The starting design is a helical minibinder of 66 residues, directed at a CDI immunity protein domain-containing protein from Gammaproteobacteria. All structures and outcomes described here are computed, and none comes from an experiment.

Target sequence: MKIEDLAFIASKSNNMERDITEYCEQYLCTPPECLNQLTLHVAENYHTGKYSYEFSDEVVNLVFGHMTDDFILDHTVGNTLPEPAFSIYLAFDSGEYQRRSDADTVCPIKKYTDPEIALILEEYKGT

Starting design: MSRAEERFQRILPIVFRFLKRRGFHDDRALREAYAKVEESFDPSMSPREIISQLLAYFRIAKARSR

Folding the sequences together gives this model.
Amino acid sequence: MKIEDLAFIASKSNNMERDITEYCEQYLCTPPECLNQLTLHVAENYHTGKYSYEFSDEVVNLVFGHMTDDFILDHTVGNTLPEPAFSIYLAFDSGEYQRRSDADTVCPIKKYTDPEIALILEEYKGT
Amino acid sequence: MSRAEERFQRILPIVFRFLKRRGFHDDRALREAYAKVEESFDPSMSPREIISQLLAYFRIAKARSR
Repeated sequence: MKIEDLAFIASKSNNMERDITEYCEQYLCTPPECLNQLTLHVAENYHTGKYSYEFSDEVVNLVFGHMTDDFILDHTVGNTLPEPAFSIYLAFDSGEYQRRSDADTVCPIKKYTDPEIALILEEYKGT
Repeated sequence: MSRAEERFQRILPIVFRFLKRRGFHDDRALREAYAKVEESFDPSMSPREIISQLLAYFRIAKARSR
């Protein structure tokens, strides 16, 4: 199973715990590391235009739903939410709603999601 | 239900699970923290801000119960 397959499953499913577990067994990584790899994959493909906002946001919403599950947090230090997965989720979430302080013509995706995704990807590009 | 309320209701149980895991498992105190955050709720509030406000409120409540 490849990371692209996980993204597709996340966009279609309500629960991906088993799929995360299988991925981790195959690649010898922890569940938080899997979420980090998946969300980075989604962010990269969103940034290049290969994934739509709608597809990307669906994936990261399901990922956030799992971030606070025991099988994820059991592998963290101090029950911290995995990064960059949480920051990537927040970047997409920031595009879901219009702000009262913005004109009605402002696109929250272009104003909030796109710049934040670019910043996160730049931070992780050199590692 | 509005879109802002739908988003909030999607986020809430995820945050609850997180807080309970971090030792904030008094359901009454958590419901009171919700009511306080909901009273001042801004539809543009991020999940990080919601978590932060609930933790701050719950720390105050926990300290007073000692």

The binder lays its first helix across an acidic stretch of the target. Its R7 and R10 pair with the target's D93, and R10 also with E96. Further along, binder residues I14 and F18 rest on a patch formed by the target's F64, G65, T68, L73 and L81, while R17 reaches the target's D69 and R21 reaches D70 and D74. A binder loop touches the target's Y97 through S44, and the third helix brings P47 and R48 against the surface around the target's L90.

## Mutant 1: R21Y

R21Y is predicted to weaken binding relative to the starting design. The binder's R21, on helix 1, forms salt bridges with the target's D70 and D74, hydrogen bonds to N79 and lies against L73. Tyrosine can pack and donate a hydrogen bond, but it has no positive charge to offer the aspartates. The mutant cannot be placed reliably on the target, so the missing charge is a likely cause rather than a demonstrated one.

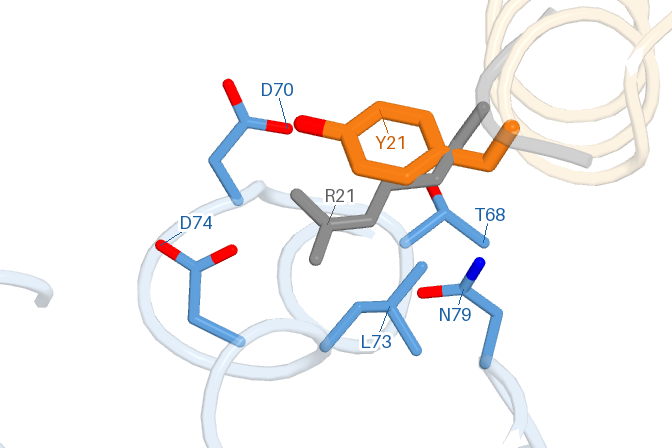
R21Y overlaid on the earlier pose, with the old side chain in gray, the new one in orange and target residues, including D70, L73, D74 and N79, in blue. Dashes in these pictures mark polar contacts in a single prediction; the text goes by what most predictions agree on, which may be fewer bonds.

## Mutant 2: R48A

With R48A, computed binding goes down. In the starting design this helix 3 arginine pairs with the target's E83 and rests against F86 and L90. Alanine removes both the charged tip and most of the aliphatic stem. No dependable pose emerges, and the mutation cannot tell us which loss matters more.

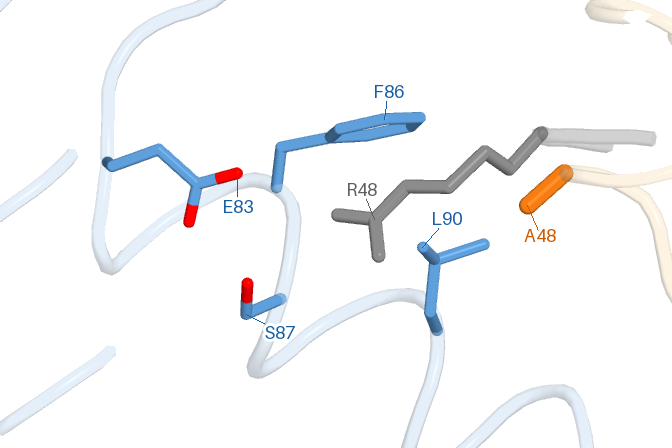
R48A overlaid on the earlier pose, beside the target's E83, F86 and L90.

## Mutant 3: F18Q

F18Q ranks worse than the starting design. The binder's F18 sets its ring against the target's T68, L73 and L81, a largely nonpolar patch. Glutamine is flexible and polar, and would probably cover the leucines poorly while paying to shed its water. Its actual contacts are unknown because the modelled complex is uncertain.

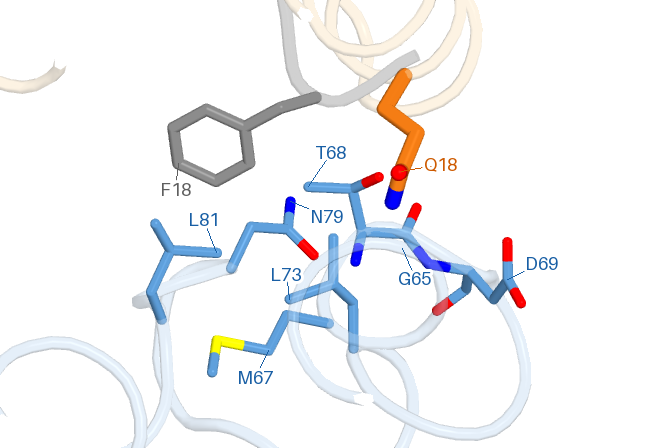
F18Q superimposed on the earlier pose, near the target's T68, L73, N79 and L81.

## Mutant 4: R17F

Predicted affinity falls with R17F. The binder's R17 makes a salt bridge with the target's D69 and hydrogen bonds to T68 and the backbone of G65. A phenylalanine side chain can do none of this, which may explain why the mutant finds no convincing position on the target.

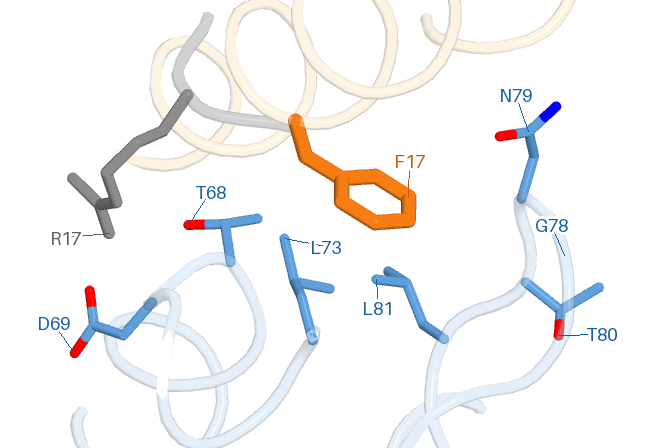
R17F with the target's T68, D69 and L73.

## Mutant 5: I11V

The I11V mutant is predicted to bind worse. The binder's I11 only grazes the target's F64, Y89 and D93, and valine is just one carbon smaller, yet the complex no longer has a well-defined arrangement. Such light contacts do not explain the result.

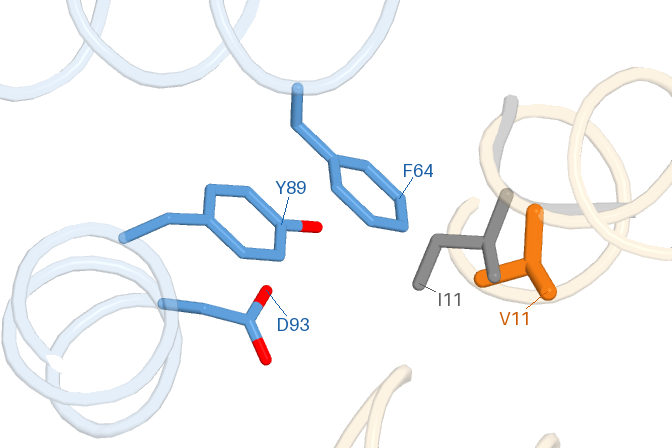
I11V overlaid on the earlier pose, facing the target's F64, Y89 and D93.

## Mutant 6: R7I

R7I lowers computed binding. Near the start of helix 1, the binder's R7 pairs with the target's D93 and leans on Y97. Isoleucine could in principle offer the tyrosine some nonpolar surface, but it is short and uncharged. With no trustworthy pose to inspect, the loss of the D93 pairing is the simplest inference.

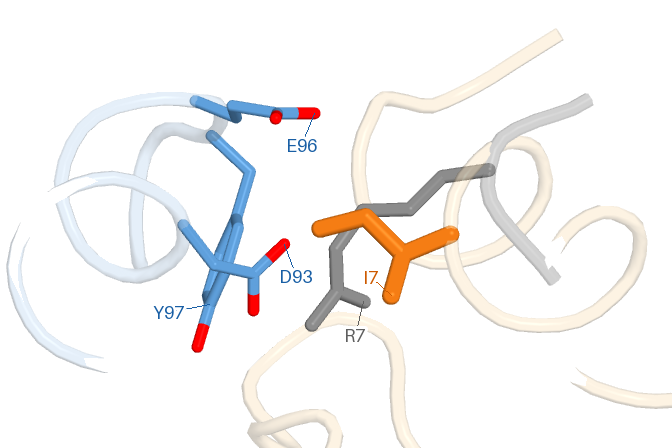
R7I placed on the earlier pose, next to the target's D93, E96 and Y97.

## Mutant 7: R10H

R10H also ranks worse, leaving the starting sequence as the working design. The binder's R10 bridges the target's D93 and E96. Histidine has less reach and is mostly neutral at physiological pH, so it is probably a poor partner for these carboxylates. The prediction does not settle on a binding mode for it.

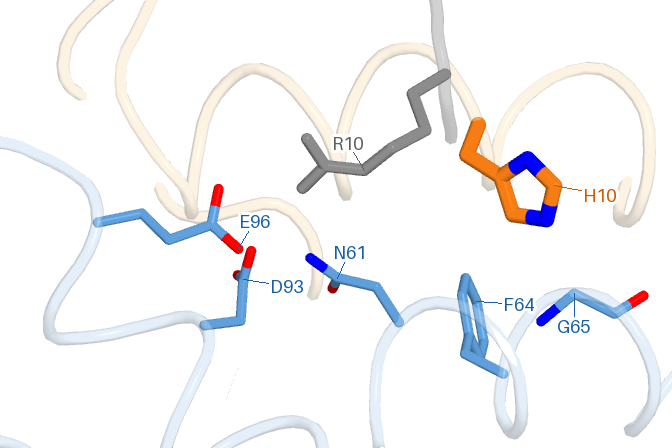
R10H overlaid on the earlier pose, with the target's N61, D93 and E96.

## Mutant 8: R22M

With R22M, computed binding goes up sharply, and this mutant becomes the working design. The binder's R22, on helix 1, makes only glancing contact with N79 in a target loop, whereas M22 packs against it. Methionine keeps a long, flexible side chain but drops a charge that had no salt-bridge partner on the target. A closer fit against the loop may contribute, though the change in contact is modest for so large a gain.

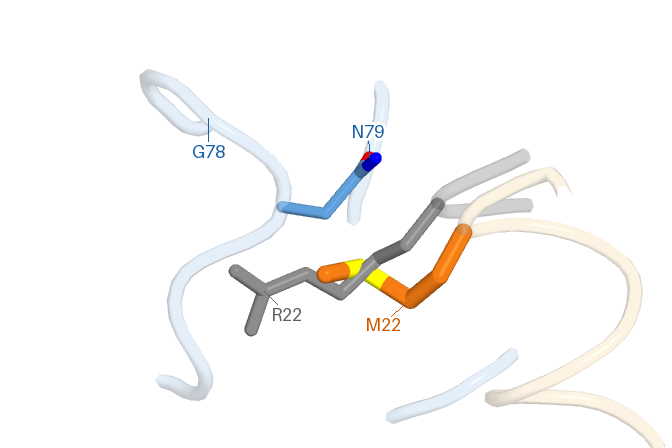
R22M beside the target's G78 and N79.

## Mutant 9: R10K

R10K, made on the R22M background, is predicted to weaken binding greatly. In the working design, the binder's R10 now lies against the target's N61 and pairs with E96. Lysine retains the positive charge, yet gives no reliable pose. Taken with R10H, this suggests that the site needs the reach and broad, flat guanidinium group of arginine, and that charge alone is insufficient.

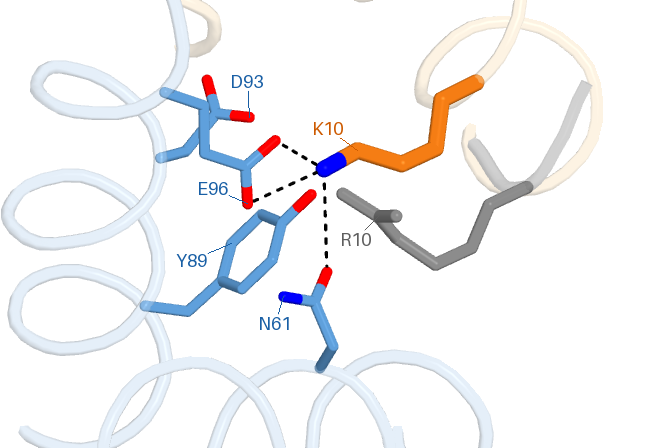
R10K among the target's N61, Y89, D93 and E96.

## Mutant 10: F18Y

Predicted affinity rises with F18Y, which joins R22M in the working design. Before the mutation, the binder's F18 contacts the target's T68, L73, N79 and L81. Y18 keeps all of these and adds a hydrogen bond to the backbone of N79. The gain plausibly comes from leaving the ring on its nonpolar patch while giving the new hydroxyl a partner at the edge.

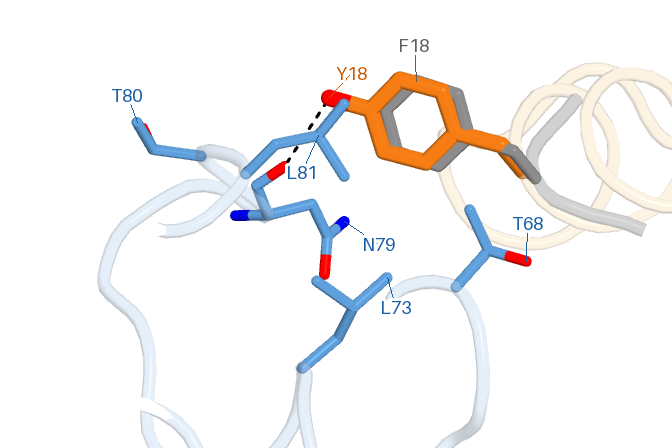
F18Y with the target's T68, L73, N79 and L81.

## Mutant 11: R17L

R17L ranks far worse than the R22M/F18Y working design. The binder's R17 still engages the target's G65 backbone, T68 and D69 through polar interactions. Leucine suits a helix but cannot replace any of them, and the mutant's placement is unresolved. Aromatic and aliphatic replacements have now both lost ground, consistent with this site needing a charged hydrogen-bond donor.

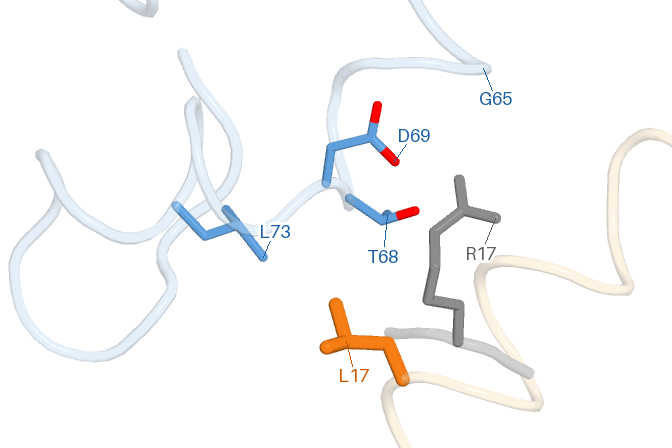
R17L superimposed on the earlier pose, near the target's G65, T68 and D69.

## Mutant 12: R7Y

Computed binding drops steeply with R7Y. In the working design, the binder's R7 forms its salt bridge with the target's D93 and lies along E96 and Y97. Tyrosine might stack with Y97, but no credible pose supports that idea. As with isoleucine, potential packing does not seem to make up for the lost charge.

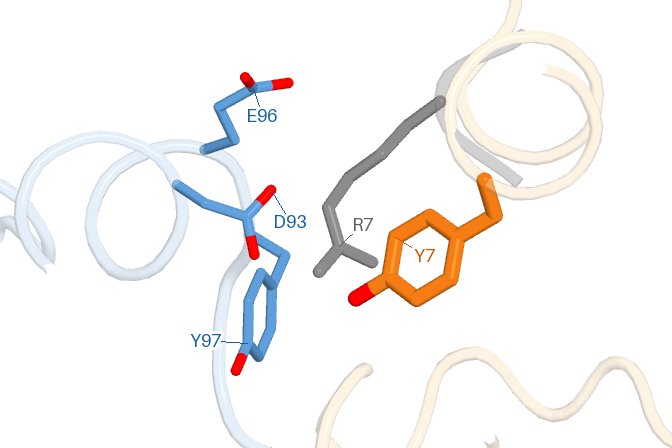
R7Y overlaid on the earlier pose, beside the target's D93, E96 and Y97.

## Mutant 13: Y18H

The Y18H mutant is predicted to bind much worse. The binder's Y18 covers the target's T68, L73 and L81 while hydrogen bonding to the N79 backbone. Histidine is also aromatic and can hydrogen bond, but it is smaller and more polar, and its pose remains uncertain. Together with the glutamine and phenylalanine results, this points to a large, mostly nonpolar ring as the main requirement.

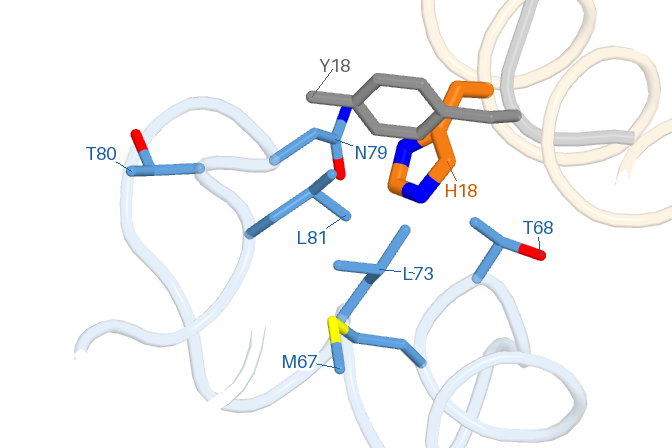
Y18H placed on the earlier pose, with the target's T68, L73, N79 and L81.

## Mutant 14: R21D

R21D brings a large fall in predicted affinity. The binder's R21 pairs with the target's D70 and D74, and in the working design hydrogen bonds to the L73 backbone as well as to N79. Aspartate is too short to reproduce this network and would bring negative charge toward an acidic site. Repulsion is plausible, although there is no reliable complex in which to see it.

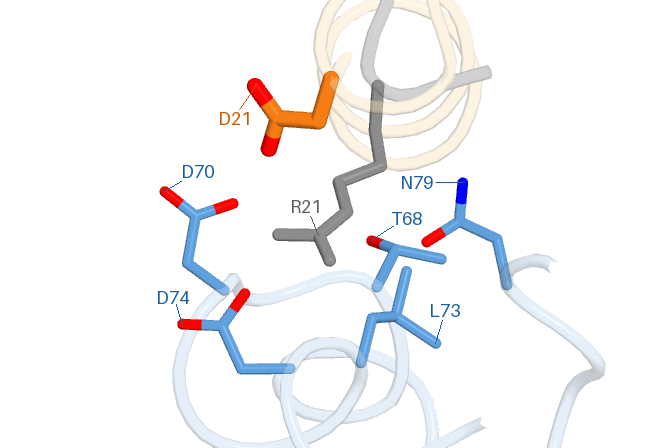
R21D overlaid on the earlier pose, near the target's D70, L73, D74 and N79.

## Mutant 15: R7E

R7E is predicted to weaken binding severely. It reverses the charge of a binder residue that pairs with the target's D93 and lies beside E96, and it leaves the binding mode in doubt. Repulsion may play a part, but neutral isoleucine and tyrosine also rank worse here. The common factor is the loss of arginine and its pairing with D93.

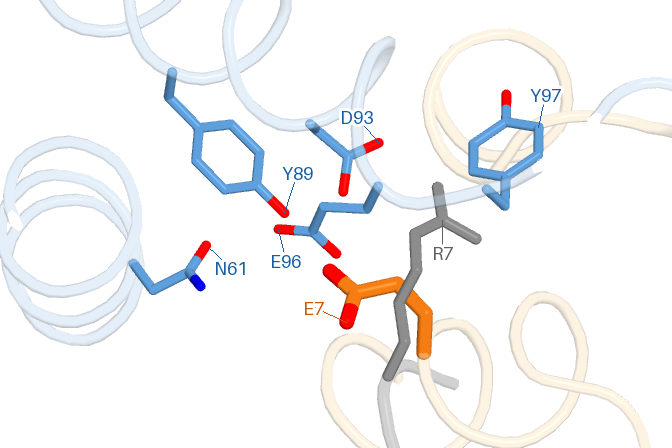
R7E with the target's D93, E96 and Y97.

## Mutant 16: R21Q

With R21Q, computed binding goes down a long way. Glutamine could donate hydrogen bonds like those from the binder's R21 to the target's L73 backbone and N79, but it is shorter and cannot form salt bridges with D70 or D74. It yields no dependable pose, suggesting that polarity alone does not satisfy this site.

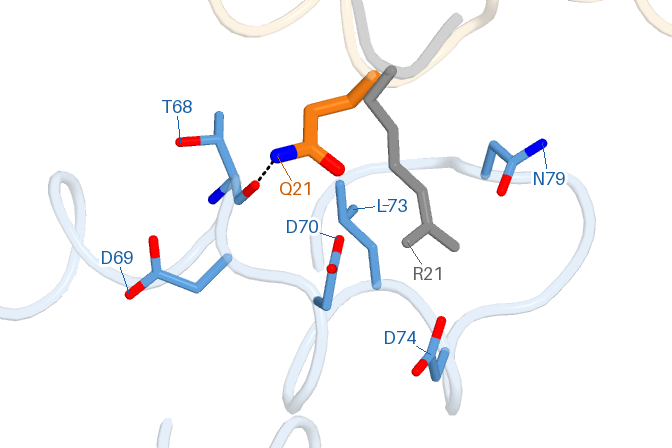
R21Q among the target's D70, L73, D74 and N79.

## Mutant 17: R21T

R21T ranks much worse, though this time the modelled contacts can be compared directly. The binder's T21 still touches the target's L73, but the salt bridges to D70 and D74 and the hydrogen bonds to L73 and N79 are gone.

Elsewhere, the binder's R10 loses contact with the target's N61, while R48 regains the contacts with E83, F86 and L90 that it had in the starting design. The binder appears to shift, and what helix 3 recovers does not offset the losses on helix 1. Every replacement tried at position 21 lacks arginine's long, positively charged side chain, the likeliest shared reason for their poorer predictions.

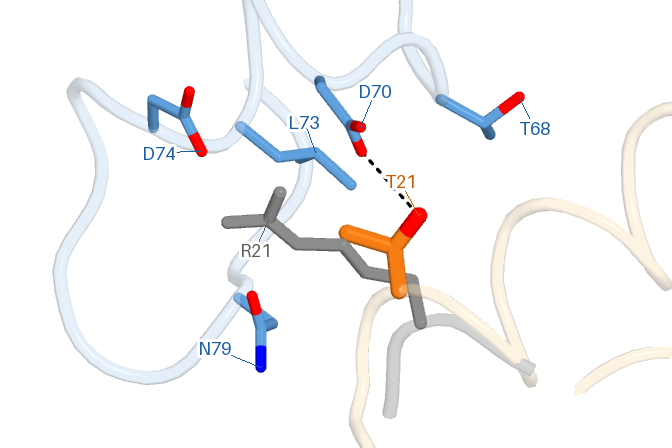
R21T beside the target's D70, L73, D74 and N79.

## Mutant 18: P47V

P47V is predicted to strengthen binding greatly and is carried forward. The binder's P47, on helix 3, contacts the target's Y89, L90 and D93. V47 keeps Y89 and L90 but no longer touches D93, and the nearby binder residue S44 stops packing against the target's Y97.

The contacts alone do not account for the gain, since some are lost and none is added. Valine may fit the nonpolar surface better, or removing proline's backbone constraint may let the helix settle differently.

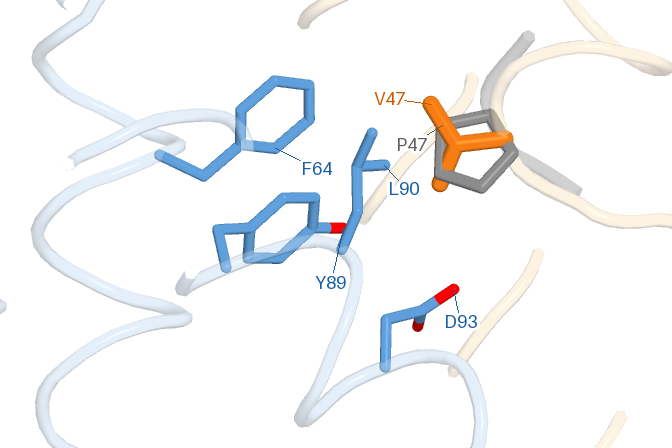
P47V with the target's F64, Y89, L90 and D93.

## What the target wants

The best design overall is F18Y/R22M/P47V, which is predicted to bind far better than the starting design and has a confidently modelled interface.

Final design: MSRAEERFQRILPIVFRYLKRMGFHDDRALREAYAKVEESFDPSMSVREIISQLLAYFRIAKARSR

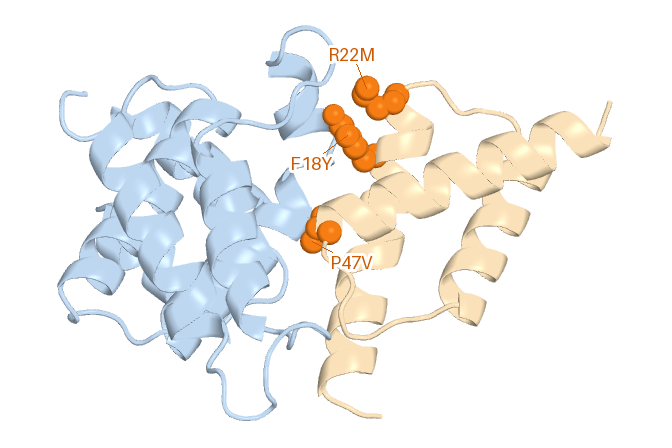
The whole final complex, with the target in pale blue, the binder in pale orange and the side chains that differ from the start as orange spheres.

The predictions favor a row of arginines along binder helix 1, each facing an acidic partner on the target: R7 with D93, R10 with E96, R17 with D69, and R21 with D70 and D74. Every replacement tried at these positions ranks worse, including lysine at position 10. Most of those mutants lack a reliable pose, so the preference is clearer than its mechanism.

Amid these charges, the predictions favor a large ring at binder position 18 over the target's T68, L73 and L81, with tyrosine preferred and able to reach the N79 backbone. They also favor methionine at 22 against the target's N79 and valine at 47 against Y89 and L90. The binder's I14 covers the target's F64, G65 and T68, and its D42 pairs with the target's R100 in the final model, but neither is tested by mutation. Binder I11 and R48 are best left in place, since shortening either lowers computed binding in the starting design, although R48 is not among the main final contacts.

On this computed evidence, the changes to avoid are neutral or acidic replacements for the helix 1 arginines that pair with the target, lysine at position 10, and smaller, more polar side chains at position 18.